Designing a minibinder against 5-carboxymethyl-2-hydroxymuconate isomerase

A glutamate near the start of a helix stood out at this site on 5-carboxymethyl-2-hydroxymuconate isomerase from Roseobacteraceae, where a helical minibinder of 69 residues was modelled. The structures and binding effects described here all came from prediction, and none was measured.

Target sequence: MPHVVIEYAEAHLGEPAITALMQAAYEVCATSGVMQPEDVKVRAIPLRHLLLQGGAESFVHITLSLLAGRTPEQKEGHAIALRTRLTADFPDIDALSIDIRDMDPAAYKNAFGSGERGDRVLV

Starting binder: GMTKEELERDPRVIFLAAMLAAAAERGRDVTALERRFKEVVERAERGELSDEEFDREYQALLEAYERLQ

That glutamate, target E73, shared its helix with Q74, E76, G77, H78, I80, A81 and T84. Target residues V28 to V34 formed the other side of the site. The binder met these surfaces mainly with its second and fourth helices. Each step made one or more binder swaps in the best design so far and was compared with that design.

The first step, R26N, replaced an arginine that lay against target P72 and E73 and formed a salt bridge with E76. Computed binding hardly moved, and the swap was not kept. The asparagine hydrogen-bonded to target E73, which may have offset the lost charge pair.

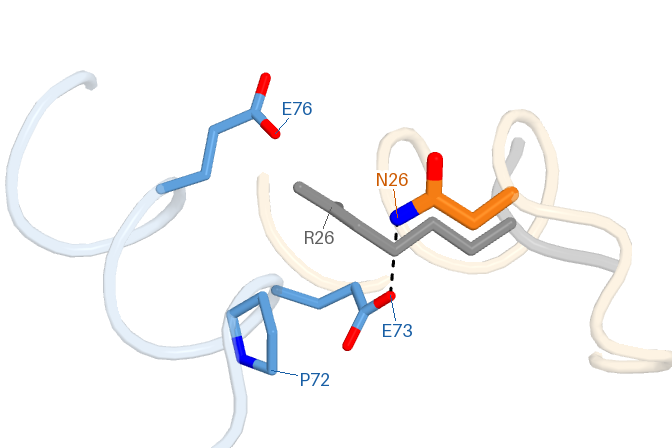
R26N beside target P72, E73 and E76, with the old side chain in gray, the new one in orange and target residues in blue. Throughout, dashed lines are the polar contacts of just the one model drawn; the discussion ignores those that don't recur across predictions.

F15V changed a second-helix phenylalanine that rested on target Q74, G77 and H78. Predicted affinity decreased sharply, and the model could no longer place the binder reliably. Glycine has no side chain, so target G77 probably left a hollow that a broad ring could cover and a short valine could not.

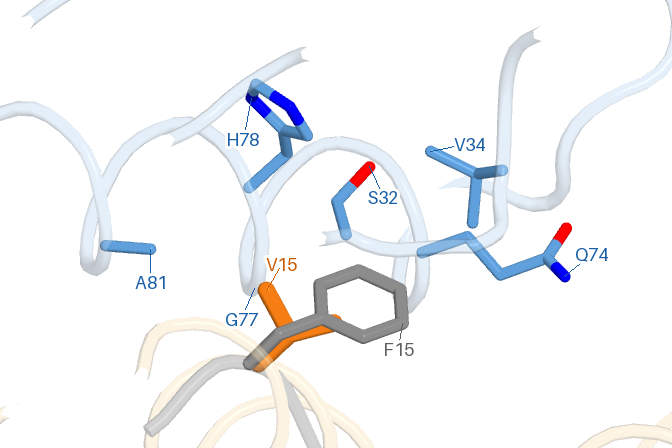
F15V near target Q74, G77 and H78.

Next came R9L+F15H+Y58R+Y65I. Binder R9 had no lasting contact, F15 covered target G77, Y58 hydrogen-bonded to the backbone of target S32, and Y65 to target T71 and E73. The variant was far inferior by the score and had no dependable bound position. Histidine is smaller and more polar than phenylalanine, but losing either tyrosine could also have mattered.

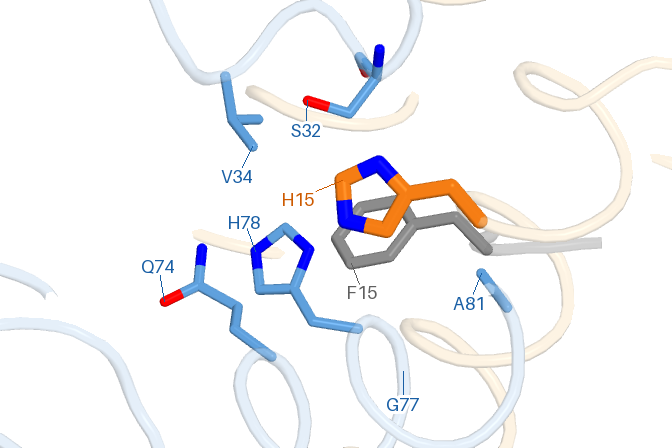
F15H near target Q74, G77 and H78, with the variant overlaid on the earlier design's pose.

In P11E+F15I+Y58F+Q69S, the outgoing P11 touched target V28, F15 lay over target G77, Y58 bonded to target S32, and Q69 grazed target T71. Computed binding went down steeply, leaving the pose uncertain. Isoleucine may have been a poor substitute for a flat ring, though the step also removed the hydroxyl of binder Y58.

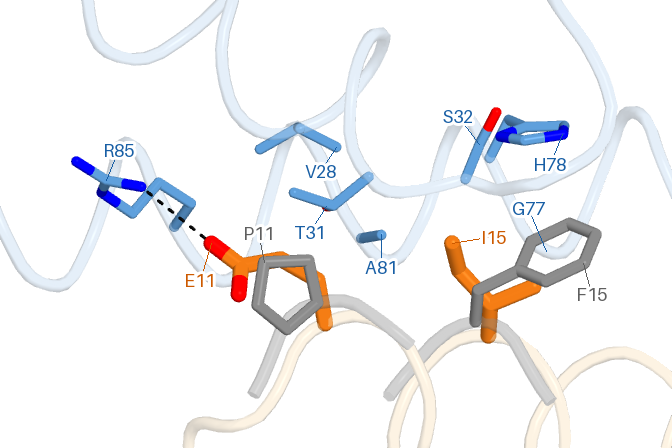
F15I and P11E among target V28, S32, G77 and H78.

R12K+R26E+R28M+L62K altered the binder's salt bridges, from R26 to target E76 and from R28 to target E73. R12 had brushed target T31 and S32, and L62 had leaned on target V34. The result was a much poorer predicted binder with no trustworthy placement. Removing both positive charges and adding a negative one beside the target's glutamates plausibly caused repulsion.

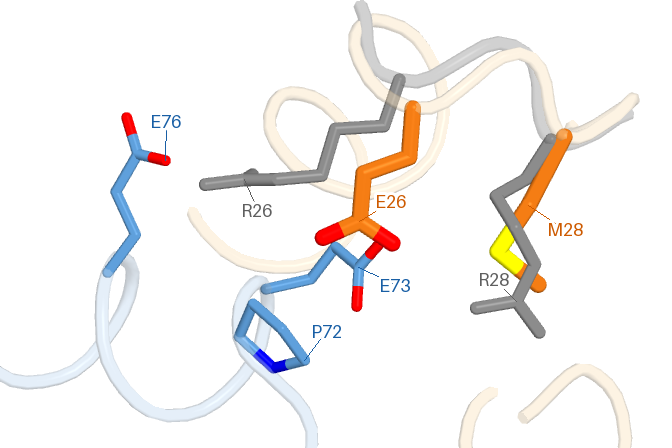
R26E and R28M by target P72, E73 and E76, with the variant superposed on the earlier pose.

F15L+A22M+R26K+L62I involved the ring over target G77, an alanine against target E73 and E76, the arginine paired with target E76, and the leucine on target V34. The set was predicted to be severely damaging, and no convincing complex emerged. Although most of these swaps were conservative, leucine lacks the flat face of phenylalanine, making F15L a likely but unproven cause.

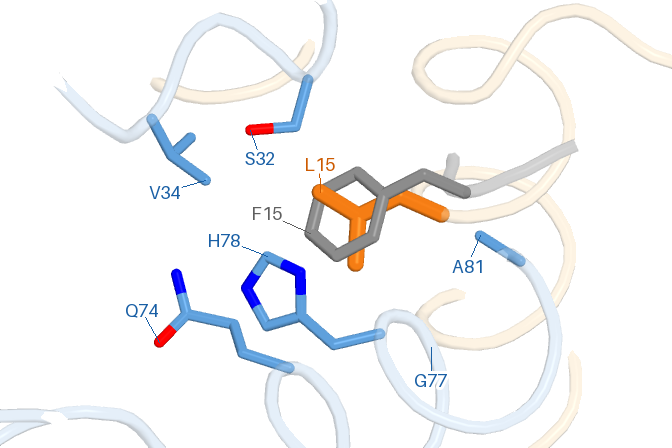
F15L near target V34, G77 and H78.

A22S acted alone on the alanine touching target E73 and E76. Predicted affinity increased, and this variant became the best design so far. Serine kept both contacts and added a hydrogen bond to target E76, while binder R26 left target P72. A small hydroxyl donor next to a carboxylate was the probable source of the gain.

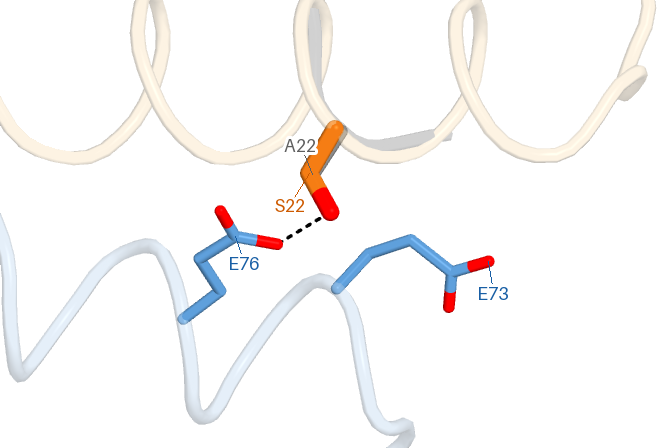
A22S beside target E73 and E76.

S22V+R28K+D51P+Y65F followed. Binder S22 bonded to target E76, R28 paired with target E73, D51 had no stable partner, and Y65 bonded to target T71 and E73. Computed binding went down a long way. Lysine preserved the salt bridge, but valine and phenylalanine gave up the hydrogen bonds, and the ring at binder position 65 left target T71 and Q74 to lie against E73. Those losses may have contributed, as may a proline in the fourth helix.

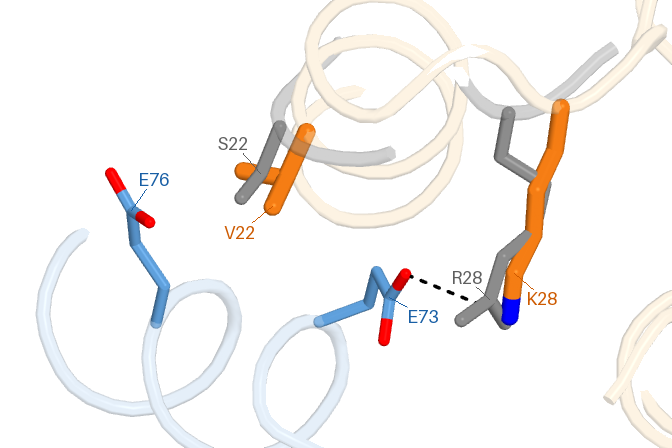
S22V and R28K next to target E73 and E76.

A32G changed an alanine in the binder's third helix that made no consistent contact with the target. It was predicted to be tolerated, with no clear benefit, and was left behind. The glycine also found no partner, as suited a position away from the interface.

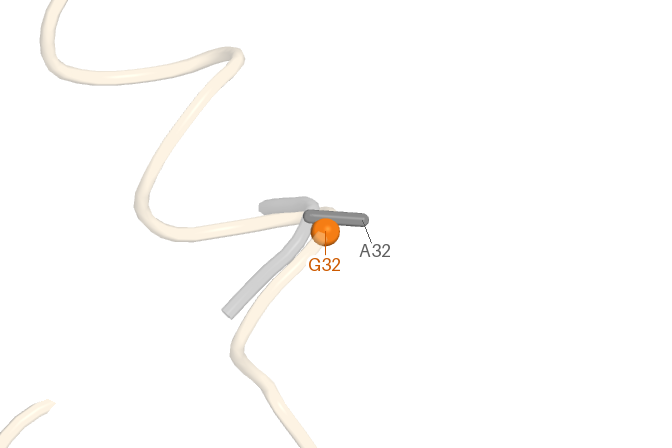
A32G, with no target residue near enough to draw.

I14V+M19V+D55Q+E66D came next. Binder I14 sat on target A81 and T84, M19 lay along target E73 and Q74, D55 had no regular contact, and E66 by now only skimmed target Q74. The variant was superior by the score, so all four swaps were carried forward. Both valines retained the old partners, D66 hydrogen-bonded to target Q74, and binder L62 reached target G33. Shorter side chains may have let the helices sit closer, but no single swap could be credited.

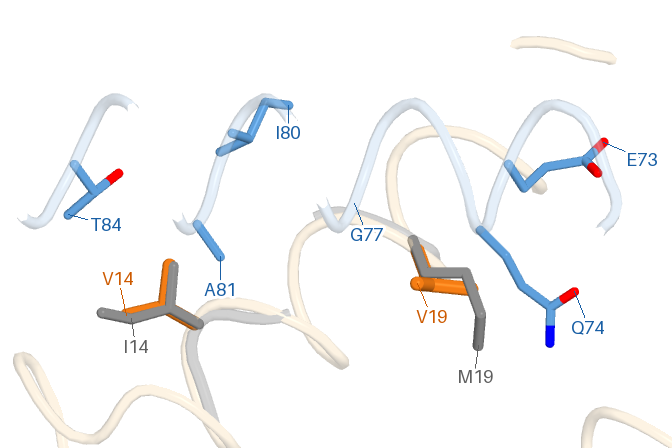
I14V and M19V along target E73, Q74, A81 and T84.

Before V14T+F15Y+S22V+R28L, binder V14 touched target A81 and T84, F15 touched target V34, G77 and H78, S22 bonded to target E76, and R28 paired with target E73. Predicted affinity decreased greatly. Tyrosine kept the ring's contacts, but threonine only just reached target A81, and both the hydrogen bond and the salt bridge disappeared. With so much lost elsewhere, the tyrosine's own effect was unclear.

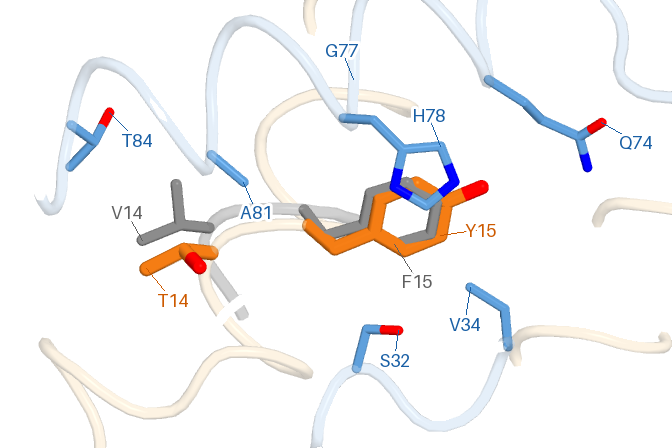
F15Y and V14T near target V34, G77, H78, A81 and T84.

A17S+S22L+Y58H+L61V replaced the serine bonded to target E76 and the tyrosine bonded to the backbone of target S32, along with A17 and L61, which had no steady partners. This was a better predicted binder and became the best design so far. Leucine lay against target E73 and E76, histidine only brushed target T31 to G33, and binder Q55 gained a hydrogen bond to the backbone of target T31. Leucine could have covered the glutamates' carbon stems, and the smaller histidine could have let Q55 approach, though neither swap was tried alone.

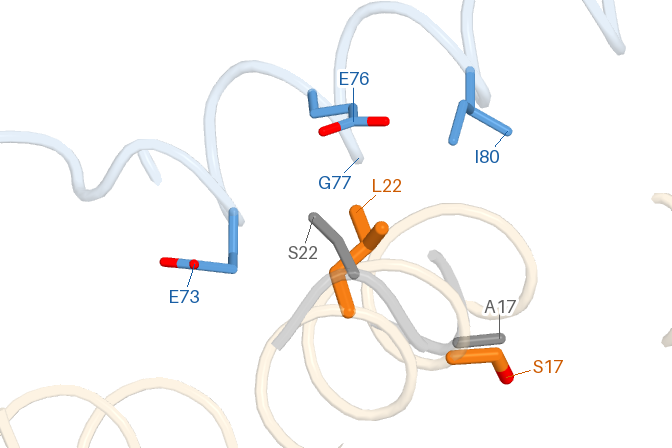
S22L and A17S near target E73, E76, G77 and I80.

At F15L+R26Q+R28L+L62Y, binder F15 spanned target S32, V34, Q74, G77 and H78. R26 paired with target E73 and E76, R28 with target E73, and L62 touched target G33 and V34. Computed binding went down heavily. L15 reached only target G77 and H78, and the salt bridges vanished, as did the bond from binder Q55. A new hydrogen bond from binder Y62 to target Q74 was apparently too little to compensate.

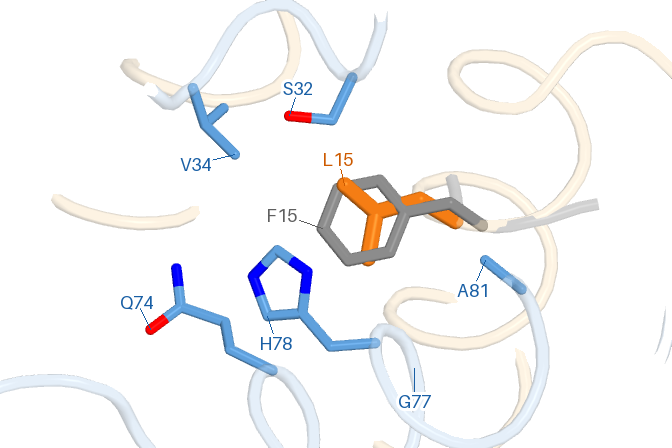
F15L among target S32, V34, Q74, G77 and H78.

V14L+F15L+L22F+Q69R changed the valine on target I80, A81 and T84, the ring over target G77, the leucine on target E73 and E76, and the glutamine on target T71. The combination was predicted to be highly damaging. F22 reached target I80 and R69 bonded to the backbone of target G69, but L14 lost target I80 and L15 lost target V34 and Q74. Gains at the edge seemed unable to repay a looser center.

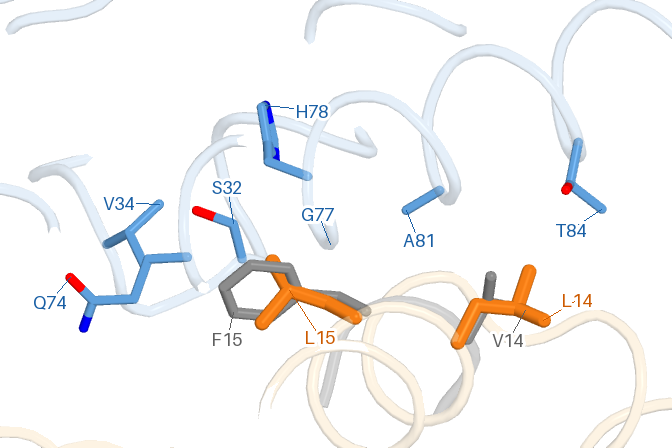
F15L and V14L near target G77, H78, A81 and T84.

F15T+V19T+L62S+Y65E put polar residues in place of the ring over target G77, the valine on target E73 and Q74, the leucine on target G33 and V34, and the tyrosine bonded to target T71. The design was far inferior by the score, with no credible docked arrangement. It had probably lost too much nonpolar surface, and it brought another negative charge toward target E73.

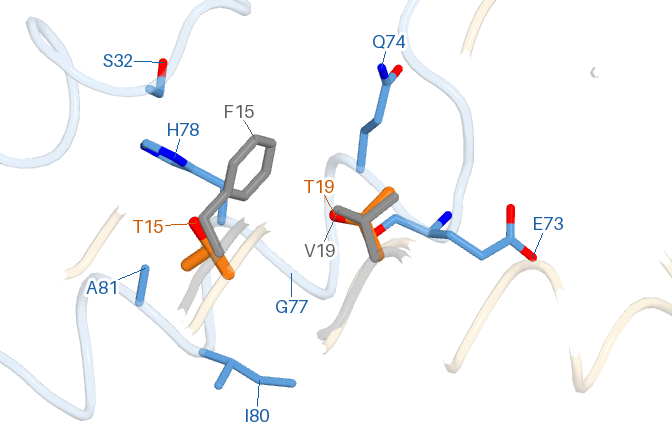
F15T and V19T by target E73, Q74, G77 and H78, with the variant laid over the earlier pose.

L62V shortened the leucine resting on target G33 and V34. Predicted affinity was essentially unchanged, and leucine was retained. Valine made only glancing contacts, but binder Q55 and Q59 settled against target T31 and G33 respectively, perhaps making up the difference.

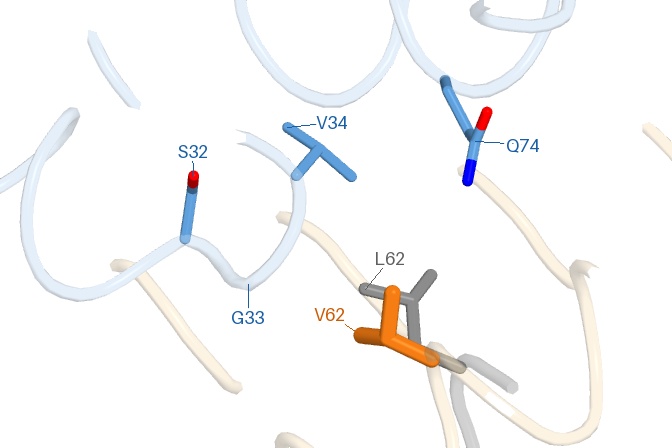
L62V near target S32, G33, V34 and Q74.

L22V made the same substitution at the leucine against target E73 and E76. Computed binding went down markedly. Valine touched the same glutamates, while binder Q55 lost its bond to target T31 and Y65 regained one to target E73, so the contacts hardly explained the size of the drop. Since alanine, serine and leucine had all served here, branching next to the backbone may have been the problem. This swap could also have contributed to both earlier losses involving S22V.

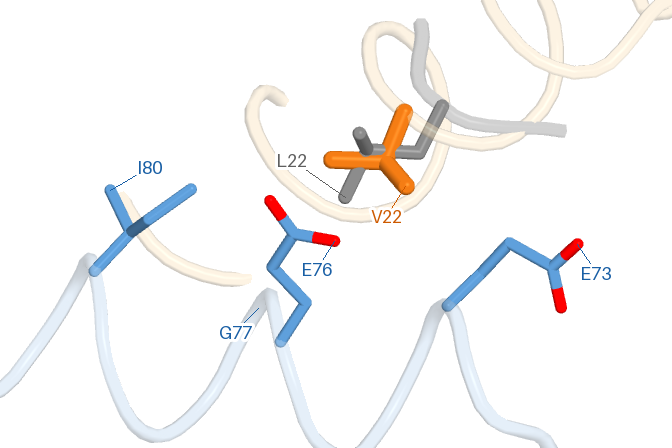
L22V beside target E73, E76, G77 and I80.

A18V+L22N+R26Y+Y65K replaced the alanine on target I80, the leucine and arginine facing target E73 and E76, and the tyrosine on target T71 and Q74. It gave a far poorer predicted binder whose position could not be fixed with confidence. Crowding at binder position 18, lost salt bridges and the missing Y65 ring were all possible causes.

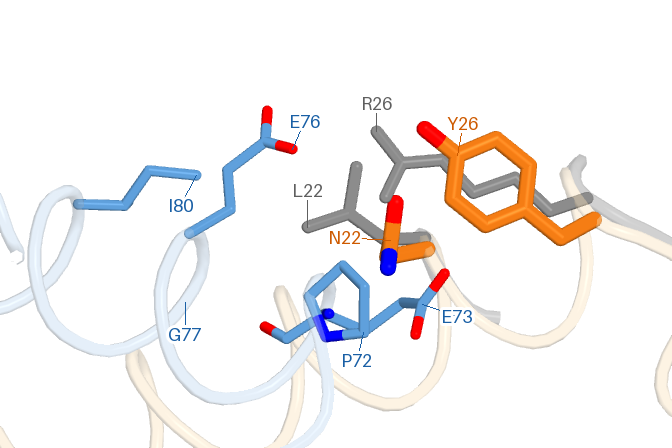
L22N and R26Y near target P72, E73 and E76, with the variant placed on the earlier pose.

Q55S shortened the glutamine that hydrogen-bonded to the backbone of target T31. Predicted affinity decreased, and the swap was rejected. Serine made no lasting contact, presumably because it could not reach that far.

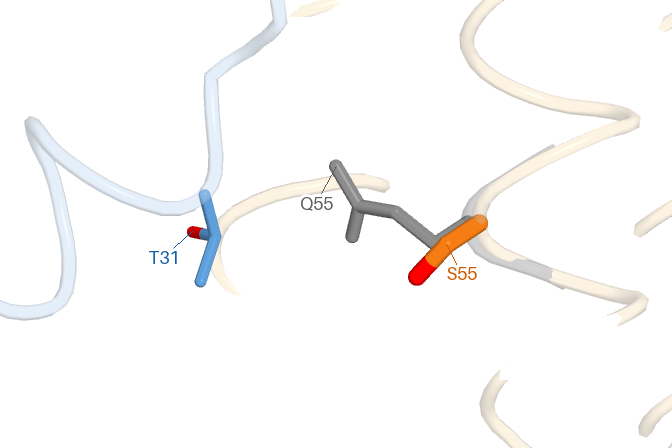
Q55S near target T31.

The best design overall was the one produced by A17S+S22L+Y58H+L61V. It differed from the start by I14V+A17S+M19V+A22L+D55Q+Y58H+L61V+E66D, was a far better predicted binder, and had a confidently modelled interface.

Final binder: GMTKEELERDPRVVFLSAVLALAAERGRDVTALERRFKEVVERAERGELSDEEFQREHQAVLEAYDRLQ

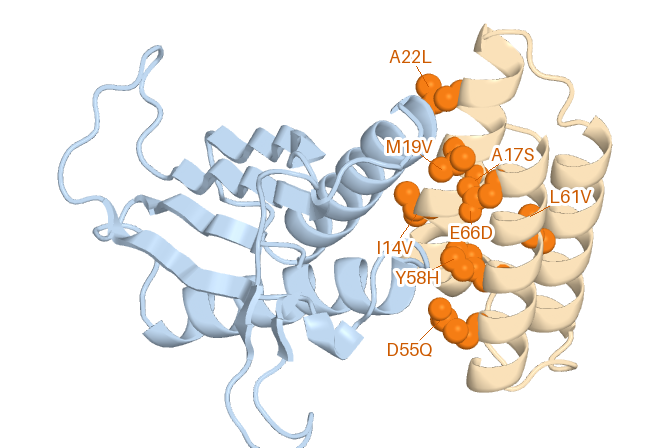
The final complex, with the target in pale blue, the binder in pale orange and side chains that differ from the start as orange spheres.

The predictions favored, above all, phenylalanine at binder position 15, covering target G77 between V34, Q74 and H78. Every variant without it fared much worse, although only valine was tested alone. Around it they favored compact nonpolar residues, with binder V14 and A18 on the target's I80 to T84 patch and V19 against target E73 and Q74. At binder position 22, facing target E73 and E76, serine was preferred to alanine, and leucine belonged to the best combination.

The acidic edge of the target suited binder R26 and R28, although asparagine was tolerated at 26. On the fourth helix, the predictions favored a glutamine at 55 long enough to reach the target T31 backbone, leucine or valine at 62, and tyrosine at 65 against target T71 and Q74, the last supported only by combined swaps. They weighed against a small or non-aromatic residue at 15, valine at 22, serine at 55, and combinations that removed both arginines facing the target's glutamates.